The chemical problem at this site on a bacterial plasmid stabilization protein is that greasy and charged groups lie side by side. A helix presents leucines beside a glutamate, a loop offers a phenylalanine near an arginine, and the N-terminal methionine lies near an acidic stretch. A binder has to cover the nonpolar parts while leaving the charges with partners or with water.

The target sequence: MAQVRITDWCKSQKIPRLPTAMLPGFLKKLELLASDPFYGKPLRRDLARYRSVRLGRYRIVYRYQAETDTVWIVTVGIRKAGSRQDVYRELGRLLGGS

The starting binder, an antibody Fv: VH: EVQLVQSGAEVKKPGASVKVSCKASGFTYLFSTFHWVRQRPGQGLEWIGWILTYSGRTMFDPKFQGKARITVDASISTAYLELSRLRSDDTAVYYCSRGLFNYWGQGTLVTVSS VL: AVVMTQTPLSLPVTLGQPASISCKSSQSLLESGGNLLLNWFQQRPGQSPKRLIYLGSDRLSGVPDRFSGSGSGTDFTLKISRVEAEDLGVYYCWQQLRPRITFGQGTKLEIK

Predicted structure:
Amino acid sequence: MAQVRITDWCKSQKIPRLPTAMLPGFLKKLELLASDPFYGKPLRRDLARYRSVRLGRYRIVYRYQAETDTVWIVTVGIRKAGSRQDVYRELGRLLGGS
Amino acid sequence: EVQLVQSGAEVKKPGASVKVSCKASGFTYLFSTFHWVRQRPGQGLEWIGWILTYSGRTMFDPKFQGKARITVDASISTAYLELSRLRSDDTAVYYCSRGLFNYWGQGTLVTVSS
Amino acid sequence: AVVMTQTPLSLPVTLGQPASISCKSSQSLLESGGNLLLNWFQQRPGQSPKRLIYLGSDRLSGVPDRFSGSGSGTDFTLKISRVEAEDLGVYYCWQQLRPRITFGQGTKLEIK
Repeated sequence: MAQVRITDWCKSQKIPRLPTAMLPGFLKKLELLASDPFYGKPLRRDLARYRSVRLGRYRIVYRYQAETDTVWIVTVGIRKAGSRQDVYRELGRLLGGS
Repeated sequence: EVQLVQSGAEVKKPGASVKVSCKASGFTYLFSTFHWVRQRPGQGLEWIGWILTYSGRTMFDPKFQGKARITVDASISTAYLELSRLRSDDTAVYYCSRGLFNYWGQGTLVTVSS
Repeated sequence: AVVMTQTPLSLPVTLGQPASISCKSSQSLLESGGNLLLNWFQQRPGQSPKRLIYLGSDRLSGVPDRFSGSGSGTDFTLKISRVEAEDLGVYYCWQQLRPRITFGQGTKLEIK
């Protein structure tokens, strides 16, 4: 239903690090998001603009831009609560910048 | 810039099948969905189903399950709707649409008469 | 299945006067992020439908501000503050909560 795009940062920094075995499932999830942009869980607090979908131990983080009918894939990373490598903590640092 | 061009009008007898095409142009998106929607004379819109272009996965309204078949040929950017066992009450304009109904084809009139 | 019910099915109007169209869903359209997954189409005579309102109340670009959408959970309203001739046609609500799409029956807006 929606078009699906991947941010330049995600394309350069995250997609190359995704294991090849995960790629078919990753693409299936992107197709799911095209048909149902609200499928993912909304994130909280300063990440409230974003949603996530589970892919095994990974999370695909995206934002739906409803006026243009576009799903933007922002990052994909491992969910490790309490870790600096945690996908949500990394996203928070990326958005906070400071 | 996105255009959906559908095949021409069809006249069929009861019991026959019809296949309507919908060619998309101007697309560069990684994934998208085609919908098929019909509108019988003087009536409202009825959603038939959708197809996901990457996987070919489909979903249908229950009243079209087993009656409608939706396919896509990605090499020519074309989706198809096939209806079987046509009855006179299948006479309608059949629309293809894409995205969250952001783009609509011009419609294809299918007339089923004995 | 989410059933969408519109009232009235036919709405006679006088140009320059307000119009109000009701849509009810059999299930709440409020998703976990707080969005109302209710949309409206406009179909002018002889034309394909086009999107009008999304997320219950947001107008697409180019839609005049005389159109407003509102609602909560299962009850939704499309209002036109002053009807113009170009507004005549059929209006449909539809839900985006479930992958299987369902439309309302349509409300025909026509001159008295």

All structures and outcomes here are computed, with each edit's effect inferred from how a prediction rates the interface, and nothing is measured. Numbering runs sequentially along each chain rather than following an antibody scheme. Binder residues carry VH or VL, and the others belong to the target. Each mutant is built on and compared with the parent, the best design up to that point.

In the starting model, VH F31 lies against target V4, L27, L30 and E31, while CDR-H2 hydrogen-bonds to E31 and the CDR-H3 backbone to M1 and D69. VL L37, N35, L55, Q96 and E31 gather around target F38, and VL E31 also forms a salt bridge with R51.

Flagging VH L52F as probably looser than the parent. The leucine in CDR-H2 rests against target E31 on the helix, and with phenylalanine the complex cannot be placed reliably. The larger, rigid ring may not suit the space that leucine fills, so the edit is dropped.

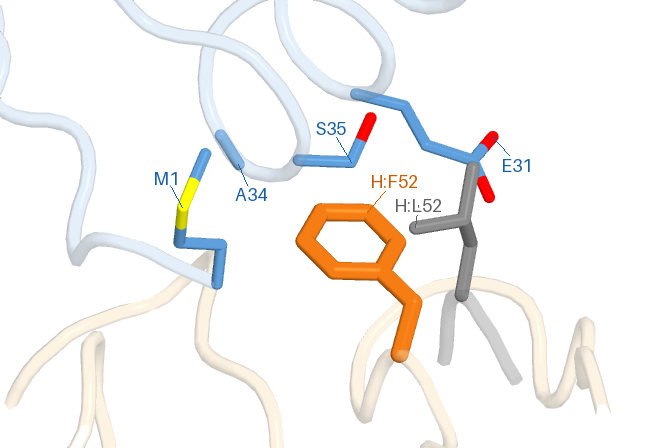
VH L52F near target M1, E31, A34 and S35, with the old side chain in gray, the new one in orange and target residues in blue. In every panel, a dashed line is a polar contact in that particular model; only those that persist from model to model count as bonds in the text.

For the VH Y29M variant, the interface is predicted to bind no differently. The CDR-H1 tyrosine lies against Q3 and hydrogen-bonds to it, whereas methionine finds no lasting partner. That contact appears to contribute little, and the parent stays.

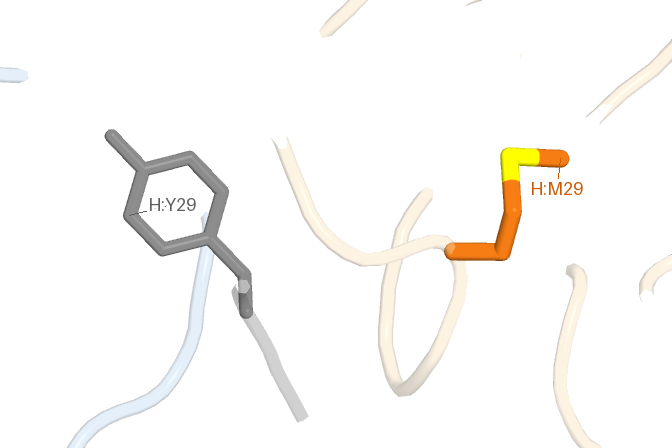
VH Y29M, with the old binder laid onto the new pose and no target residue near enough to draw.

Mutant VL S61Y; predicted target binding is preserved. Serine at this CDR-L2 position only grazes E67, and the much larger tyrosine does no more. The position seems too peripheral for extra bulk to matter, and serine is kept.

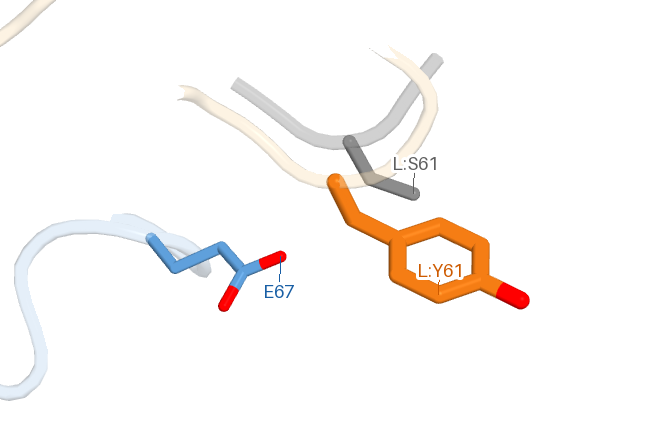
VL S61Y beside target E67.

VH L52I is flagged as probably looser than the parent. The leucine's contact with target E31 gives way to an uncertain pose. Isoleucine matches leucine in size and greasiness but branches closer to the backbone, which suggests that shape matters here. Leucine stays.

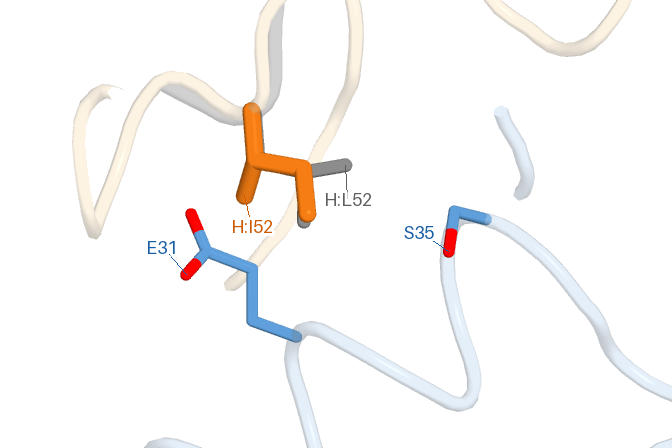
VH L52I laid onto the parent's pose, with target E31 and S35.

The VL Q96Y variant is expected to bind much as the parent does. Glutamine and tyrosine both reach F38 from CDR-L3, and the mutant adds a contact between VL R98 and D36. Pairing two aromatic rings is chemically reasonable, but neither that nor the added contact brings a clear gain, and the edit is not kept.

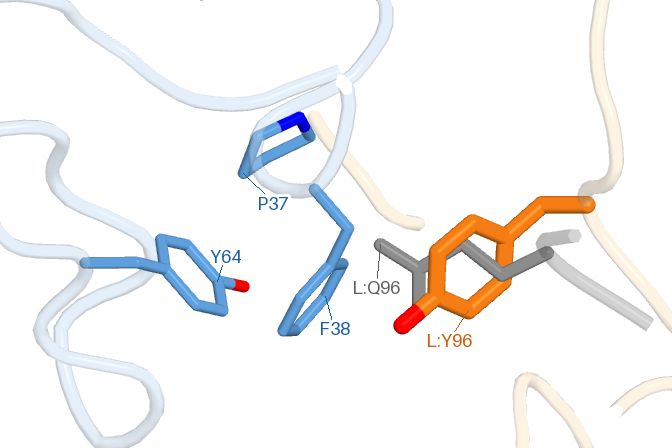
VL Q96Y with target P37, F38 and Y64.

Mutant VL L37Q; computed binding is sharply diminished. The CDR-L1 leucine sits against F38, and with glutamine no dependable pose emerges. An amide beside the ring would probably lose water without gaining a hydrogen-bond partner, so this position seems to need a nonpolar side chain. The parent is unchanged.

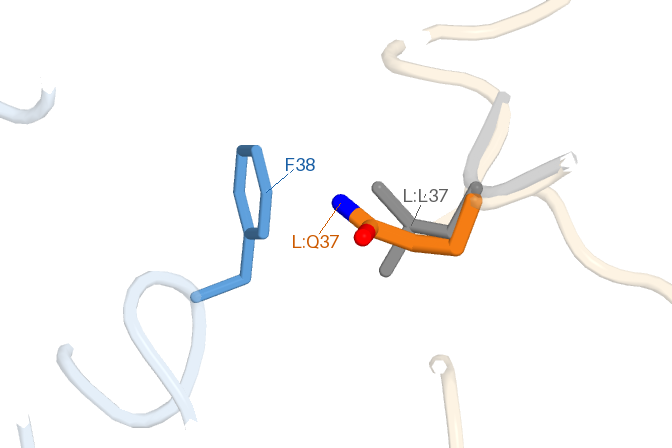
VL L37Q laid onto the parent's pose, next to target F38.

Flagging the combination of VH T33N, VL N35R and VL Y54F as probably looser than the parent. The original residues touch M1, F38 and the A66–E67 loop, respectively, and the mutant has no trustworthy placement. The edits put an amide by the methionine, bring a long cation to the phenylalanine and remove a framework hydroxyl near E67. Their effects cannot be separated, and all are dropped.

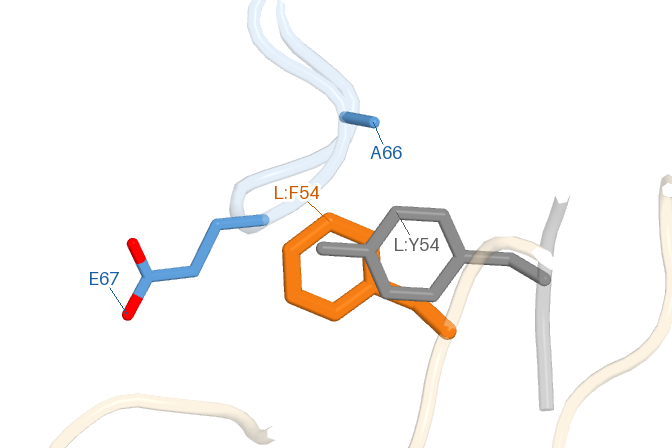
VL Y54F with target A66 and E67.

For the VH S32I variant, the modelled interface binds no differently. The CDR-H1 serine brushes M1 and A2, while isoleucine holds no consistent contact, and VH Y29 now reaches R5. The added hydrocarbon apparently finds nothing to bury against, so serine stays.

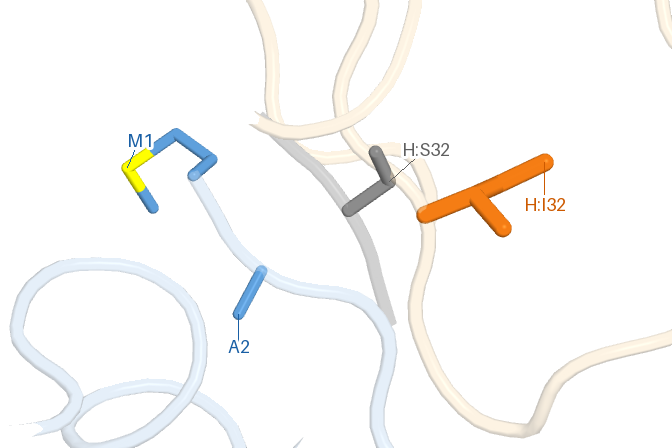
VH S32I near target M1 and A2.

Mutant VH N102F; predicted target binding is enhanced. Both side chains lie against D69 from CDR-H3, so the gain comes without a new partner. The ring may cover this edge of the site more fully or steady its own loop, though the contacts do not settle which. This mutant becomes the parent.

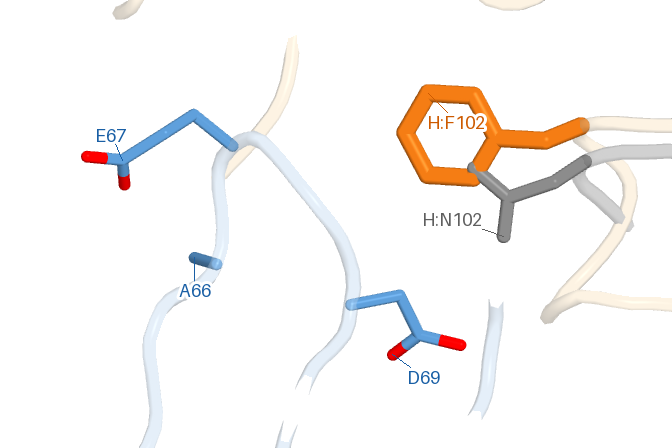
VH N102F with target A66, E67 and D69.

VH Y29F, S55T and G99V together are flagged as probably much looser than the parent. In the parent, VH Y29 touches A2 and Q3, VH S55 hydrogen-bonds to target E31, and VH G99 skims M1, A2 and D69. The mutant yields no convincing complex. Branching at VH 55 could disturb the hydrogen bonds, and valine could crowd or strain CDR-H3, but no single edit can be blamed. None is kept.

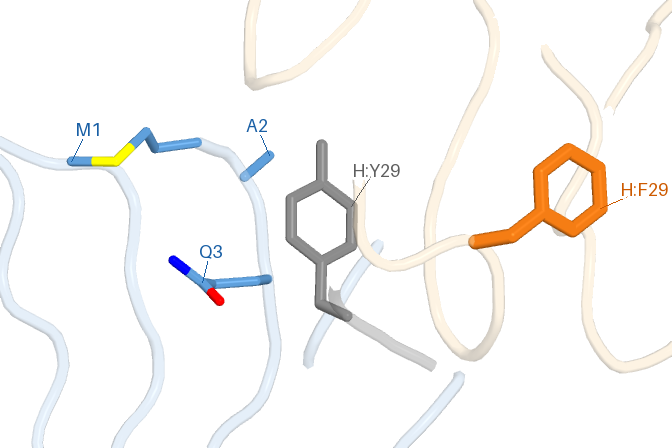
VH Y29F laid onto the parent's pose, with target M1, A2 and Q3.

The VH Y54R variant is predicted to bind far worse. The CDR-H2 tyrosine covers L27 and target E31, and its backbone hydrogen-bonds to that glutamate. With arginine, the pose is unresolved. A cation beside a glutamate looks sensible, and the contacts do not explain the loss in this parent. The edit is set aside.

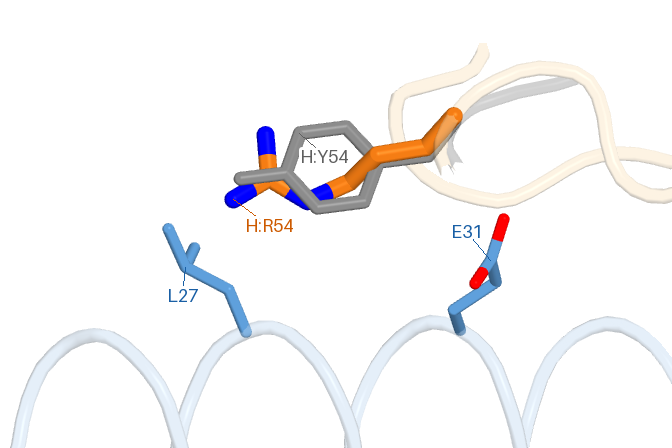
VH Y54R laid onto the parent's pose, with target L27 and E31.

Mutant VL P99G; computed binding is greatly enhanced. The CDR-L3 proline has no persistent contact with the target, and glycine comes only just within reach of S35 and D36. So light a touch hardly accounts for the gain. More plausibly, removing the proline ring frees the backbone and lets the loop settle against the target. The edit is carried forward.

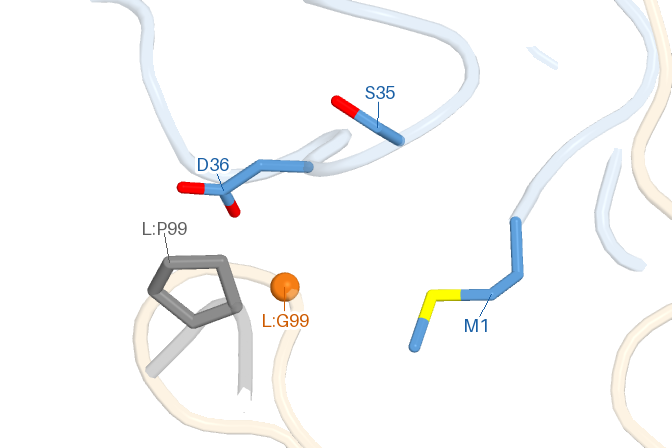
VL P99G with target M1, S35 and D36.

Flagging VH F34Y, T53I and Y54R together as probably tighter than the parent. VH 34 and VH 53 make no regular target contact before or after. Arginine at VH 54 keeps the tyrosine's contacts with L27 and target E31 and adds a salt bridge to the glutamate, a natural use of its hydrocarbon stem and charged tip. VH S32 also gains contact with Q3, and VH F102 with E67.

The same arginine alone is strongly unfavorable in the earlier parent, so its effect seems to depend on its surroundings, whether the two accompanying edits or VL G99. The credit belongs to the set, and all three edits enter the parent.

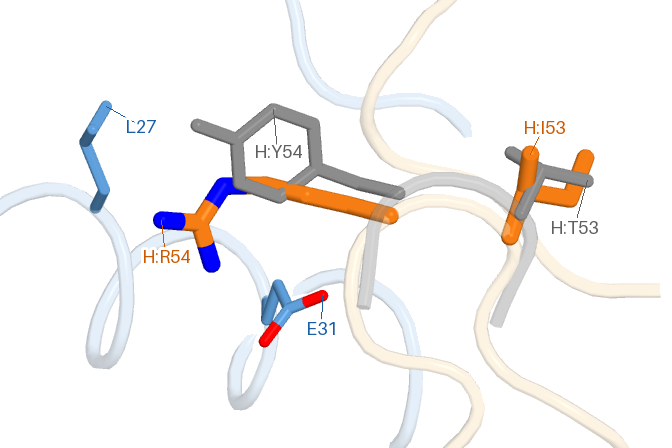
VH Y54R and T53I with target L27 and E31.

For the VL L55F variant, the interface is expected to bind no differently. The CDR-L2 leucine touches F38 and A66, and phenylalanine extends this to Y64. Hydrogen bonds appear from VL S32 to R51 and from VL Y54 to E67, while VL N35 loses F38. The changes may offset one another, and leucine is retained.

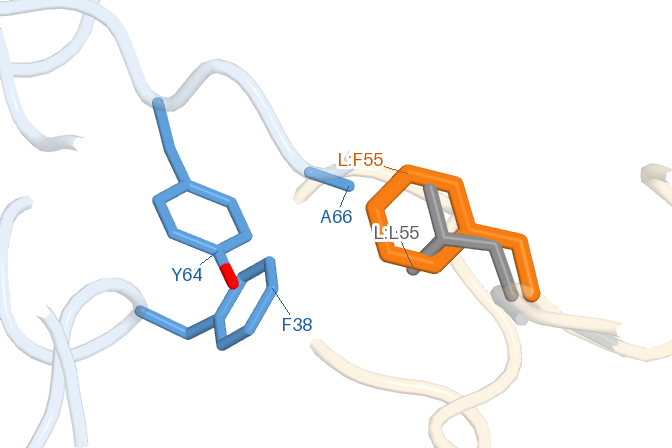
VL L55F with target F38, Y64 and A66.

Mutant VH Y29F; predicted target binding is preserved. In this parent the tyrosine lies along Q3 and R5 and hydrogen-bonds to R5. Phenylalanine keeps the ring contacts and gives up the bond, which is plausibly worth little where water can compete for it. This also hints that the earlier loss with VH Y29F, S55T and G99V comes from the other edits, although the parent differs. Tyrosine stays.

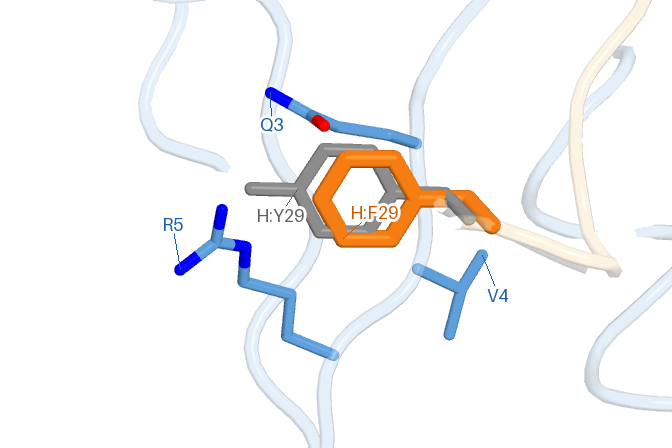
VH Y29F with target Q3, V4 and R5.

The combination of VH Y29G, S32N and S55Y is flagged as probably much looser than the parent. Glycine gives up Q3 and R5, although VH T28 picks up a hydrogen bond to R5, and asparagine keeps only a faint touch on Q3. Tyrosine at VH 55 leans on target E31 without the serine's hydrogen bonds. VH R54 loses both its contact and its salt bridge with that glutamate, and VH L100 leaves M1. The broken network around target E31 is a likely cause, but these edits are not tested singly. All are dropped.

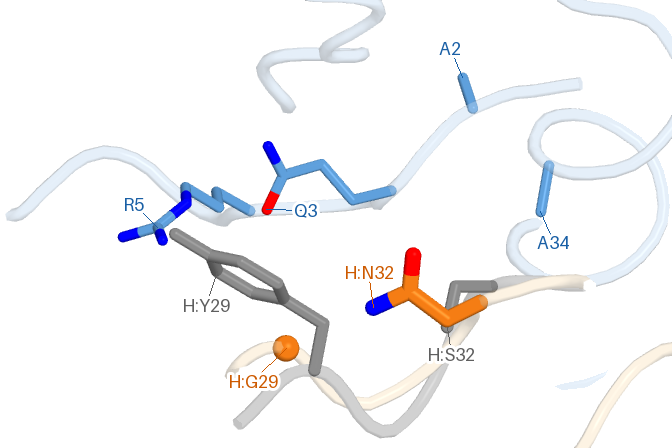
VH Y29G and S32N with target A2, Q3, R5 and A34.

The VH L52P variant is predicted to bind worse. Proline still touches target E31, but VH F31 loses its backbone hydrogen bond to V4, VH S32 leaves Q3 and VH H35 leaves M1. A change in CDR-H2 thus appears to unsettle CDR-H1. As with phenylalanine and isoleucine, the replacement seems unable to reproduce the fit of leucine, which is kept.

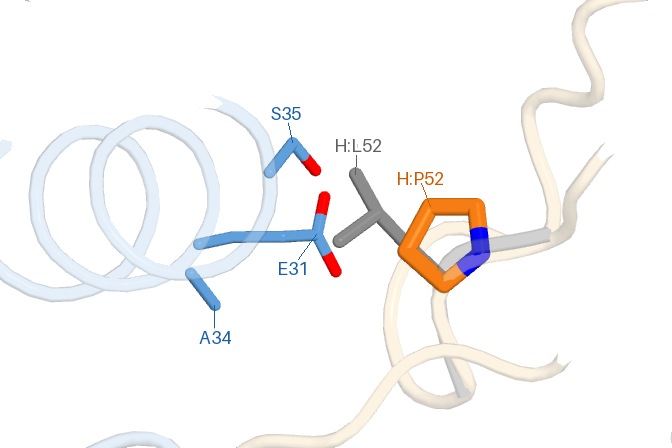
VH L52P with target E31, A34 and S35.

The best design overall carries VH F34Y, T53I, Y54R and N102F along with VL P99G. It has a confidently modelled interface and is predicted to bind far better than the starting Fv.

Its sequence: VH: EVQLVQSGAEVKKPGASVKVSCKASGFTYLFSTYHWVRQRPGQGLEWIGWILIRSGRTMFDPKFQGKARITVDASISTAYLELSRLRSDDTAVYYCSRGLFFYWGQGTLVTVSS VL: AVVMTQTPLSLPVTLGQPASISCKSSQSLLESGGNLLLNWFQQRPGQSPKRLIYLGSDRLSGVPDRFSGSGSGTDFTLKISRVEAEDLGVYYCWQQLRGRITFGQGTKLEIK

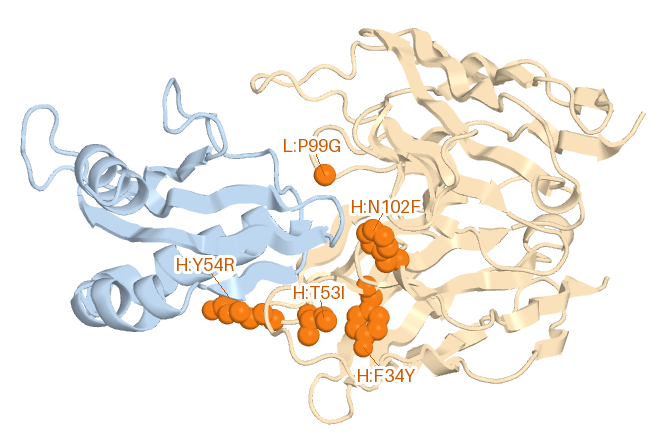
The final complex, with the target in pale blue, the binder in pale orange and the side chains that differ from the start as orange spheres.

The predictions favor a binder that covers the nonpolar patches and gives target E31 polar partners. On the helix side, VH F31 spans V4, L27, L30 and E31 and bonds to the V4 backbone, though it is never varied here. Next to it, the models prefer leucine at VH 52 and retain the small hydrogen-bonding serine at VH 55. Arginine at VH 54 supplies a salt bridge, but is favored only in the design that also has VH Y34, VH I53 and VL G99.

Around target F38, the predictions favor nonpolar leucine at VL 37, with VL E31 pairing with R51 nearby. They also favor phenylalanine at VH 102 against E67 and D69, and flexible glycine at VL 99. Target M1 is held by VH H35, VH W50, VH L100 and VL I101.

Adding aromatic rings at VL 55, VL 61 or VL 96 brings no clear predicted gain, and the hydroxyl at VH 29 is dispensable. The models argue against reshaping VH 52, placing a polar side chain at VL 37, or making combined edits that strip target E31 of its hydrogen bonds and salt bridge.